Substitutions in a minibinder against the toxin RelE

The target is the addiction module toxin RelE from Coriobacteriaceae: MAYKLEILESARRDEEDIVRYLARDAGSPAAALKFMDELDARAHSIQLSPFSRPLCLDASLAEAGYRSFAIMSYVVLYLVKEDTVYIARIFHQRQDYAGYVYVDESN

The starting binder is: NEEENEDNFTEEEKEEIIALMKKLLERVIKSKEEQKLLDRIFKKMVKKRGASKAVKLMMKVLPYKL

Backbone model:
Amino acid sequence: MAYKLEILESARRDEEDIVRYLARDAGSPAAALKFMDELDARAHSIQLSPFSRPLCLDASLAEAGYRSFAIMSYVVLYLVKEDTVYIARIFHQRQDYAGYVYVDESN
Amino acid sequence: NEEENEDNFTEEEKEEIIALMKKLLERVIKSKEEQKLLDRIFKKMVKKRGASKAVKLMMKVLPYKL
């Protein structure tokens, strides 16, 4: 049985912001749709093989169990907990995102 | 993902909203190819976030010419 896939509200907001940026600000609805399609496909692939990606290079993220994959110029951060893959955040690859990821969202 | 959809629209209501958005795209977007791309973005966002949030996003994306 494949793992469950849960997209956190924070990642859903990140996706919305990226889609809006690509479609409106960059003037490319095609890039926005490509981003959405690639995100869906990669999230499904991760759901099937959640540990196929290494832990993040950042020590704090790795210690919290975060892994990542890239879509276009964006990095998707996810965490595997029990039988569920949590898509937590999506950042542009040039952001210093380690400081913006909460490692204890349940406190 | 449908389990925690904050949108309370029925599937029939979502279909009606999608049809209305398609008519709006035909009115305000010149390029047929761009109309198709935006229609697909909207449909995917309705499925992911519900109709209310999808409409809000599209209003930020579309040219404002009323």

All structures and effects on binding described here are computed, not measured.

The first variant carries V61Y in the binder's third helix, and predicted binding is reduced. V61 rests against target R20 and A23. Tyrosine keeps R20 but trades A23 for V19, while binder K60 stops packing against target R20 and binder K53 loses its salt bridge to target E9. The ring may be too large for this site. The starting design remains the current lead.

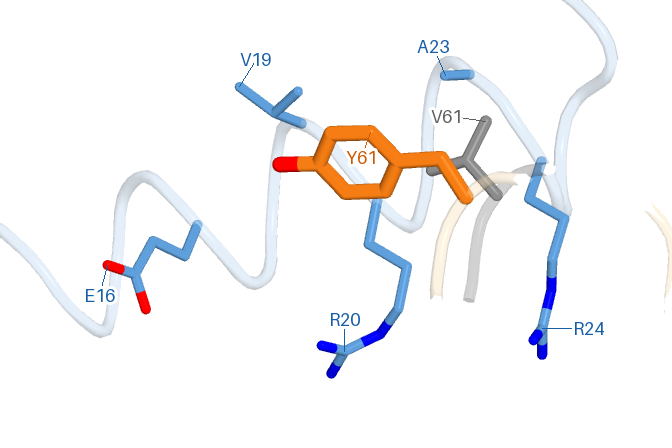
V61Y beside target V19, R20 and A23, with the old side chain in gray, the new one in orange and target residues in blue. The close-ups each come from a single predicted structure, whose polar contacts are dashed; only those that persist from model to model count as bonds in the text.

R49P, in the second helix, is expected to hurt badly. R49 forms salt bridges with target E9 and E16 and lies against target R12, despite their like charges. The variant cannot be placed reliably on the target. Proline removes the positive charge and may also distort the helix.

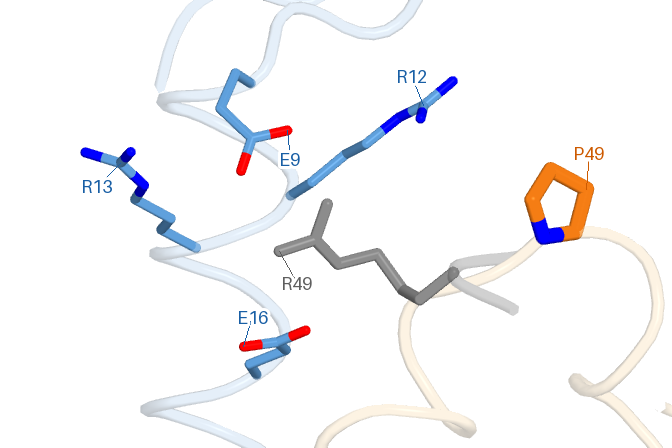
R49P laid onto the earlier design's pose, near target E9, R12 and E16.

K48M+R49D+K60W comes out far behind in the prediction. In the current lead, K48 pairs with target E15 and D40, and K60 touches target R20 and R24. No dependable complex emerges for the variant. Removing two positive charges and adding a negative one opposite an acidic surface is a likely cause, though the three effects cannot be separated.

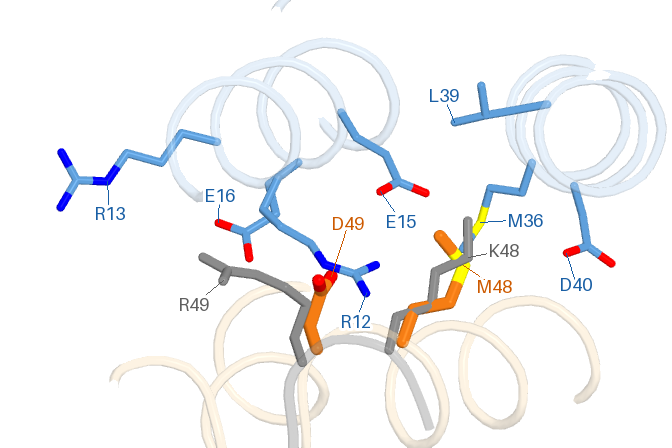
R49D and K48M with target R12, E15, E16 and D40.

With L37F+M45L+K48E, predicted binding is greatly reduced. These second-helix positions all face the target: L37 meets its P29 and A30, and M45 its E16 and M36. The variant's position is uncertain. Glutamate at binder position 48 would plausibly repel target E15 and D40, but the other substitutions may share the blame.

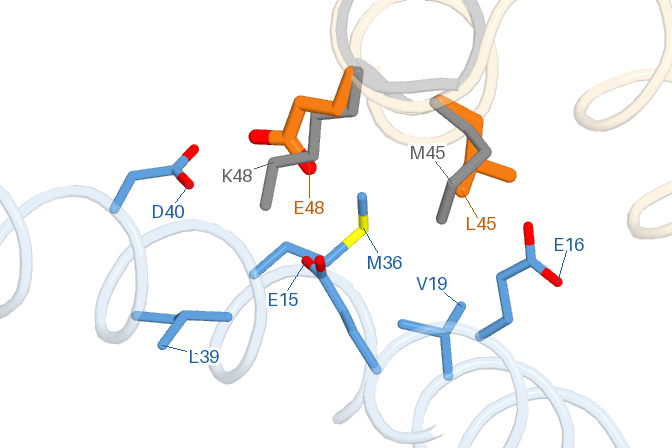
K48E and M45L laid onto the earlier design's pose, with target E15, E16, M36 and D40.

I41E falls far behind the current lead in the prediction. From the middle of the second helix, I41 fits against a hydrophobic patch formed by target P29, L33 and M36. Burying a carboxylate there would strip away its water without supplying a partner, which may explain why no convincing complex is found.

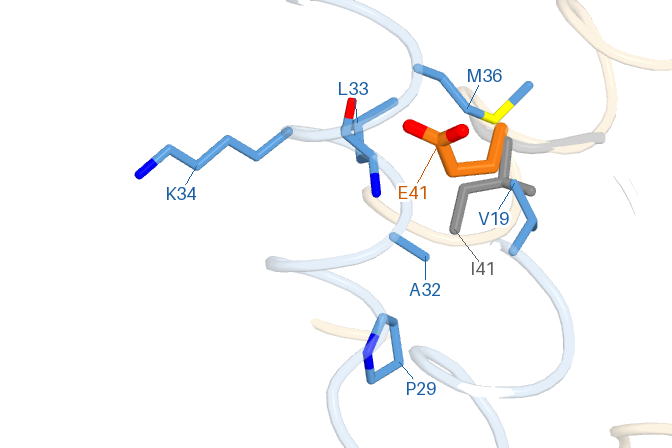
I41E laid onto the earlier design's pose, facing target P29, L33 and M36.

L37F+L38A+V61L is expected to hurt. F37 adds target L33 to the leucine's contacts with P29 and A30, but the short A38 no longer reaches target P29. L61 shifts from target A23 to V19, as tyrosine did. Binder K44 gains packing against target D37, while K53 loses its bridge to target E9 and K60 moves off target R20. The lost contacts may outweigh the new ones, although no single substitution is isolated.

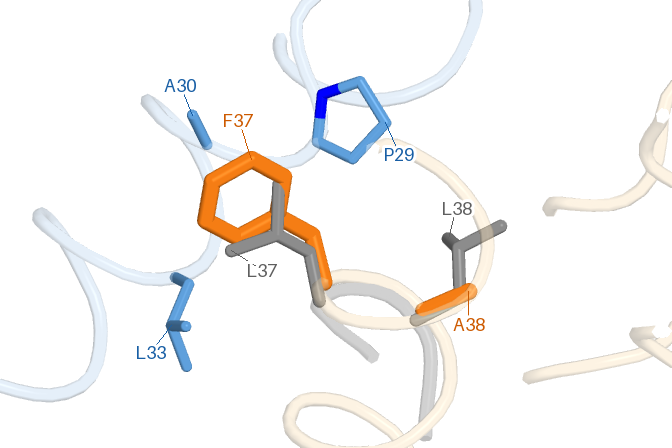
L37F and L38A with target P29, A30 and L33.

V61F reduces predicted binding. Phenylalanine also touches target V19 and R20 in place of R20 and A23, and the bridge from binder K53 to target E9 again disappears. Because it lacks tyrosine's hydroxyl and still does poorly, bulk seems to be the shared problem.

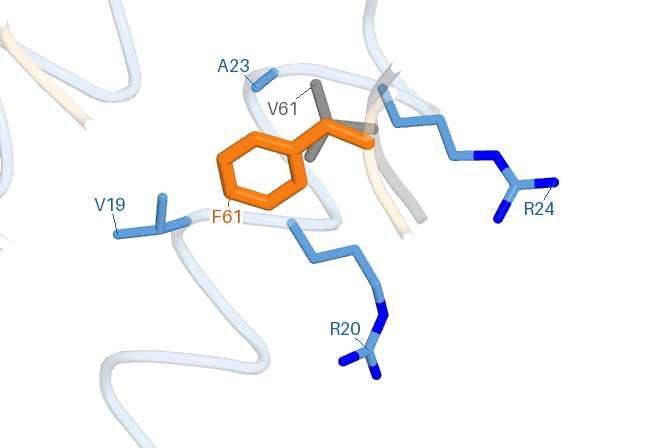
V61F beside target V19, R20 and A23.

Predicted binding is sharply reduced by R49M. The modelled binder has no well-defined position, and methionine cannot replace arginine's salt bridges to target E9 and E16. Unlike proline, methionine is long and comfortable in a helix, so this result points to the charged group as the important feature.

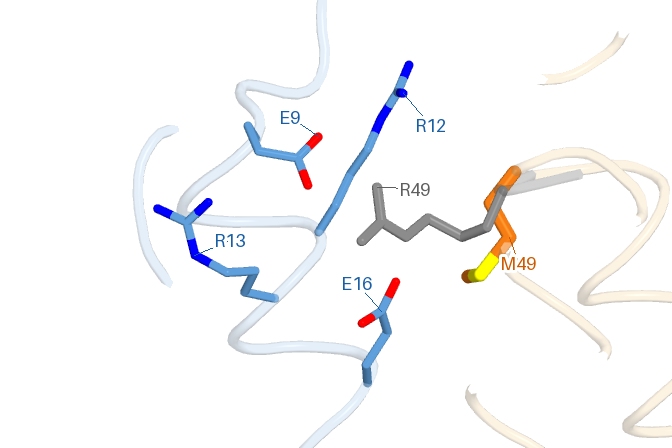
R49M with target E9, R12 and E16.

N1I, in the loop at the binder's amino terminus, leaves predicted binding essentially unchanged. Neither residue makes lasting contact with the target. Binder R49 picks up packing against target E16 with no evident benefit, and the substitution is not kept.

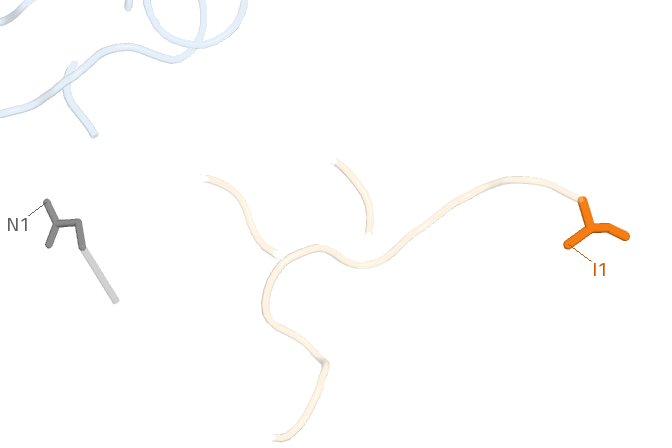
N1I with the old binder laid onto the new pose and no target residue near enough to draw.

K60Q, in the third helix, comes out ahead in the prediction. K60 hydrogen-bonds to target R24 through a backbone contact, but it also holds its positive charge close to target R20. Glutamine preserves the packing against R20 and forms a hydrogen bond with it. Replacing a repulsion with a polar attraction probably accounts for the gain, and this variant becomes the current lead.

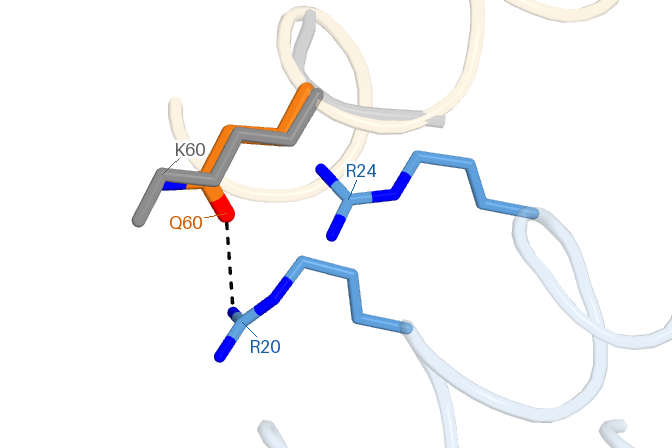
K60Q with target R20 and R24.

Y64P is expected to make little difference. In the current lead, Y64 leans on target R24 from the end of the third helix. Proline gives up that contact, while binder K48 gains a backbone hydrogen bond to target R12. The ring appears dispensable, but the substitution is not adopted here.

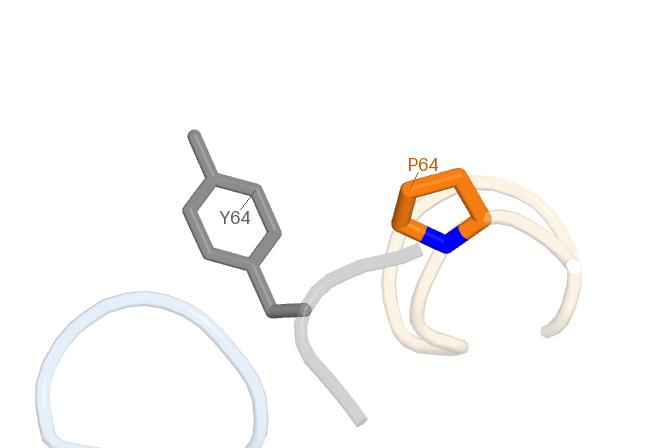
Y64P with the old binder laid onto the new pose and no target residue within drawing range.

L57Y, also in the third helix, comes out behind in the prediction. L57 touches target R20, whereas tyrosine spreads across target E16, V19 and R20 and hydrogen-bonds to the backbone of E16 and R20. However, binder Q60 loses its packing against target R20, and V61 loses target A23. The larger residue seems to win contacts at its neighbors' expense.

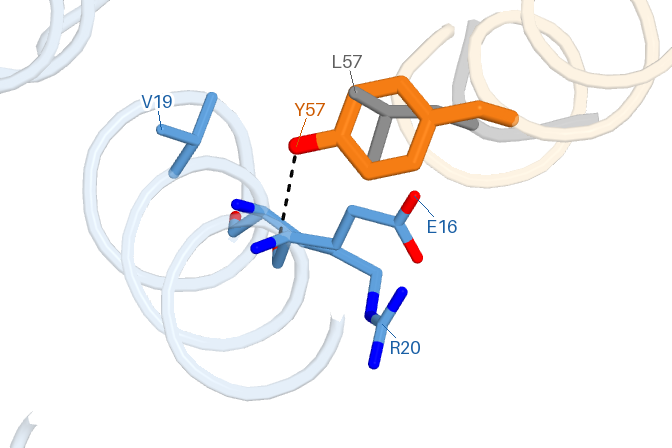
L57Y with target E16, V19 and R20.

Predicted binding is improved by R27K, in the binder's first helix. Neither arginine nor lysine touches the target consistently, so the contacts do not explain the gain. The substitution joins K60Q in the current lead.

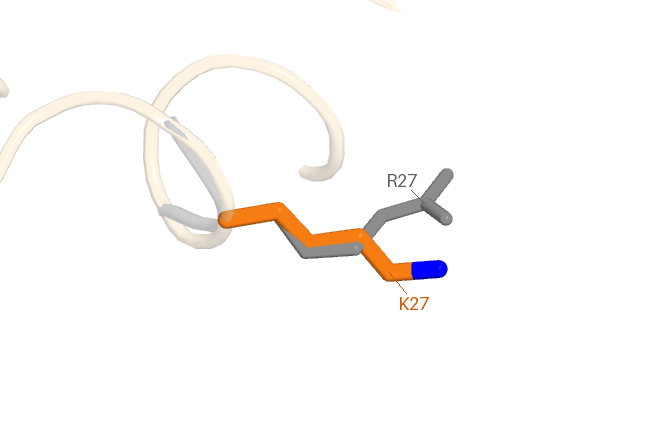
R27K, with no target residue close enough to be drawn.

M45E+Y64P+K65Y is expected to hurt severely. In the current lead, M45 nestles among target E16, V19 and M36, Y64 meets target R24, and K65 only grazes target A23, G27 and P29. The variant yields no trustworthy arrangement. Since Y64P was tolerated alone, suspicion falls on M45E, which puts an acid beside hydrophobic groups and another acid, though K65Y cannot be excluded.

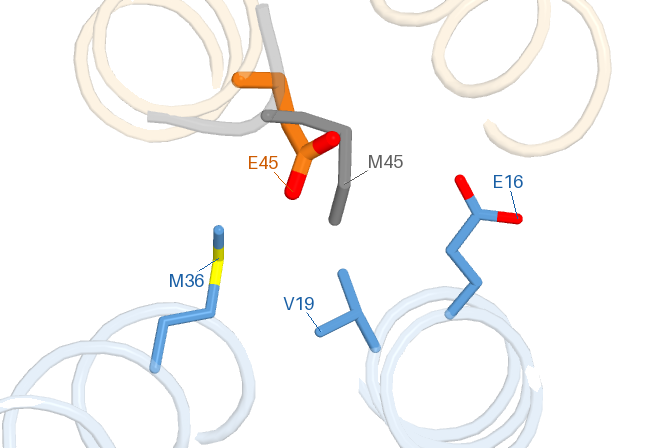
M45E with target E16, V19 and M36.

With Q60W, predicted binding is reduced. Tryptophan lies against target R20 and R24 but lacks glutamine's hydrogen bond to R20, and binder L57 slides from target R20 to V19. A broad aromatic surface appears to be a poor exchange for that polar partnership, and Q60 stays.

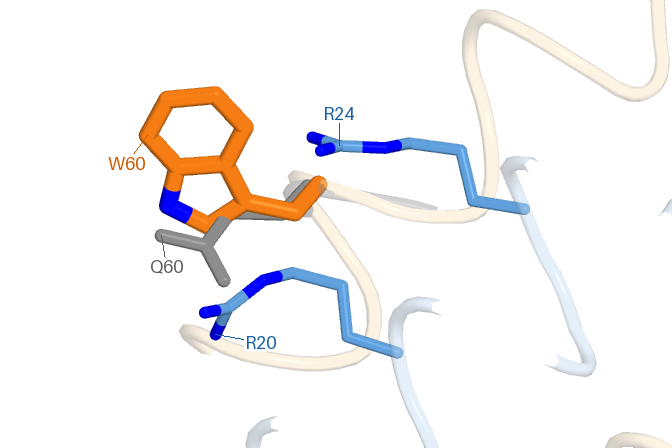
Q60W with target R20 and R24.

The prediction puts E34D+K48N+R49Y far behind. Binder position 34 brushes target P29 with either acid. N48 only skims target R12, E15 and M36, and Y49 packs against target R12, E15 and E16, with a hydrogen bond to E15. The salt bridges from both positions are gone, and binder I41 and M45 lose contact with target M36 and V19, respectively. Neutral polar groups apparently cannot stand in for the positive charges.

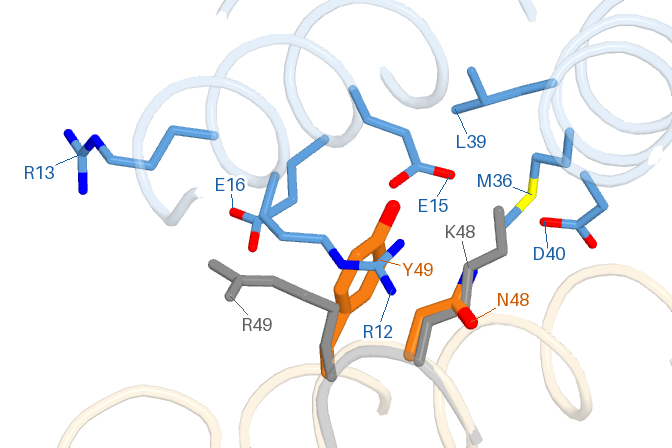
R49Y and K48N with target R12, E15, E16 and D40.

E34D+P63S+Y64P is expected to help, and the variant becomes the current lead. In the second helix, the shorter D34 settles against target P29, which E34 only grazed in the preceding lead. At the end of the third helix, S63 lightly touches target R24, where P63 had no lasting contact, and P64 rests on R24 as tyrosine did. A closer fit at these edges may be responsible, but the gain belongs to the combination, since Y64P alone was neutral and neither other substitution was tested singly.

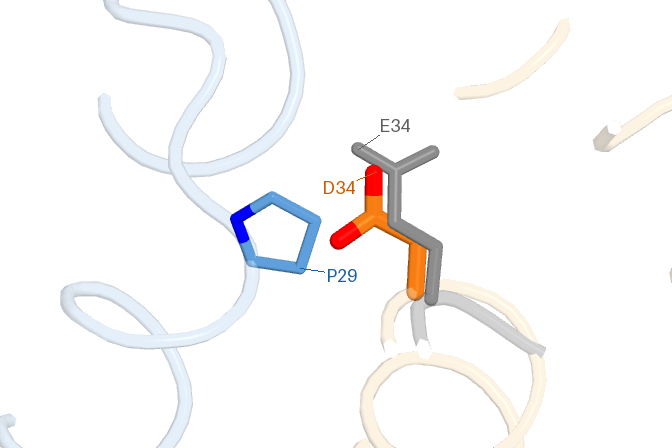
E34D beside target P29.

The best design overall carries R27K+E34D+K60Q+P63S+Y64P, and its predicted binding is greatly improved over the start, with a confidently modelled interface. Its sequence is: NEEENEDNFTEEEKEEIIALMKKLLEKVIKSKEDQKLLDRIFKKMVKKRGASKAVKLMMQVLSPKL

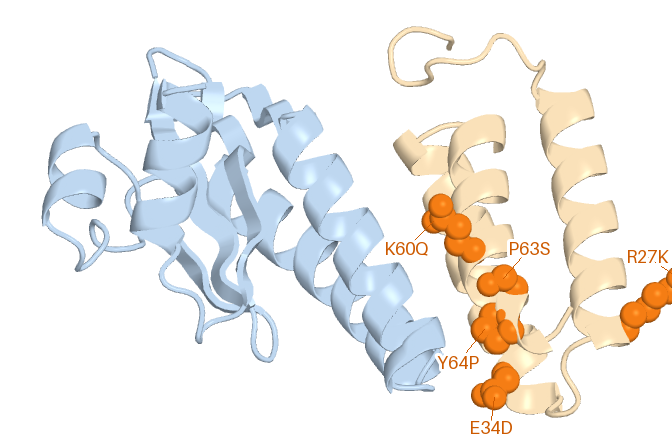
The whole final complex, with the target in pale blue, the binder in pale orange and side chains that differ from the start as orange spheres.

Against this target, the predictions favor a binder whose second helix combines a hydrophobic face with positive charges. Binder L37, L38, I41 and M45 cover target P29, A30, L33 and M36, while binder K44, K48 and R49 pair with the target acids D37, D40, E15, E9 and E16. Single substitutions give the clearest support for a hydrophobic residue at 41 and arginine at 49, whereas the evidence for M45 and K48 comes only from combinations. Acids at 41, 45, 48 or 49 are best avoided, as are neutral replacements for R49.

On the third helix, the predictions favor modest side chains around target R20 and A23: leucine at 57, a neutral hydrogen-bonding glutamine at 60 and a compact valine at 61. Aromatic residues come out behind at all three positions, even when they add contacts of their own. At the edges, binder D34, S63 and P64 are favored as a set, and away from the interface K27 is preferred for reasons the contacts do not reveal.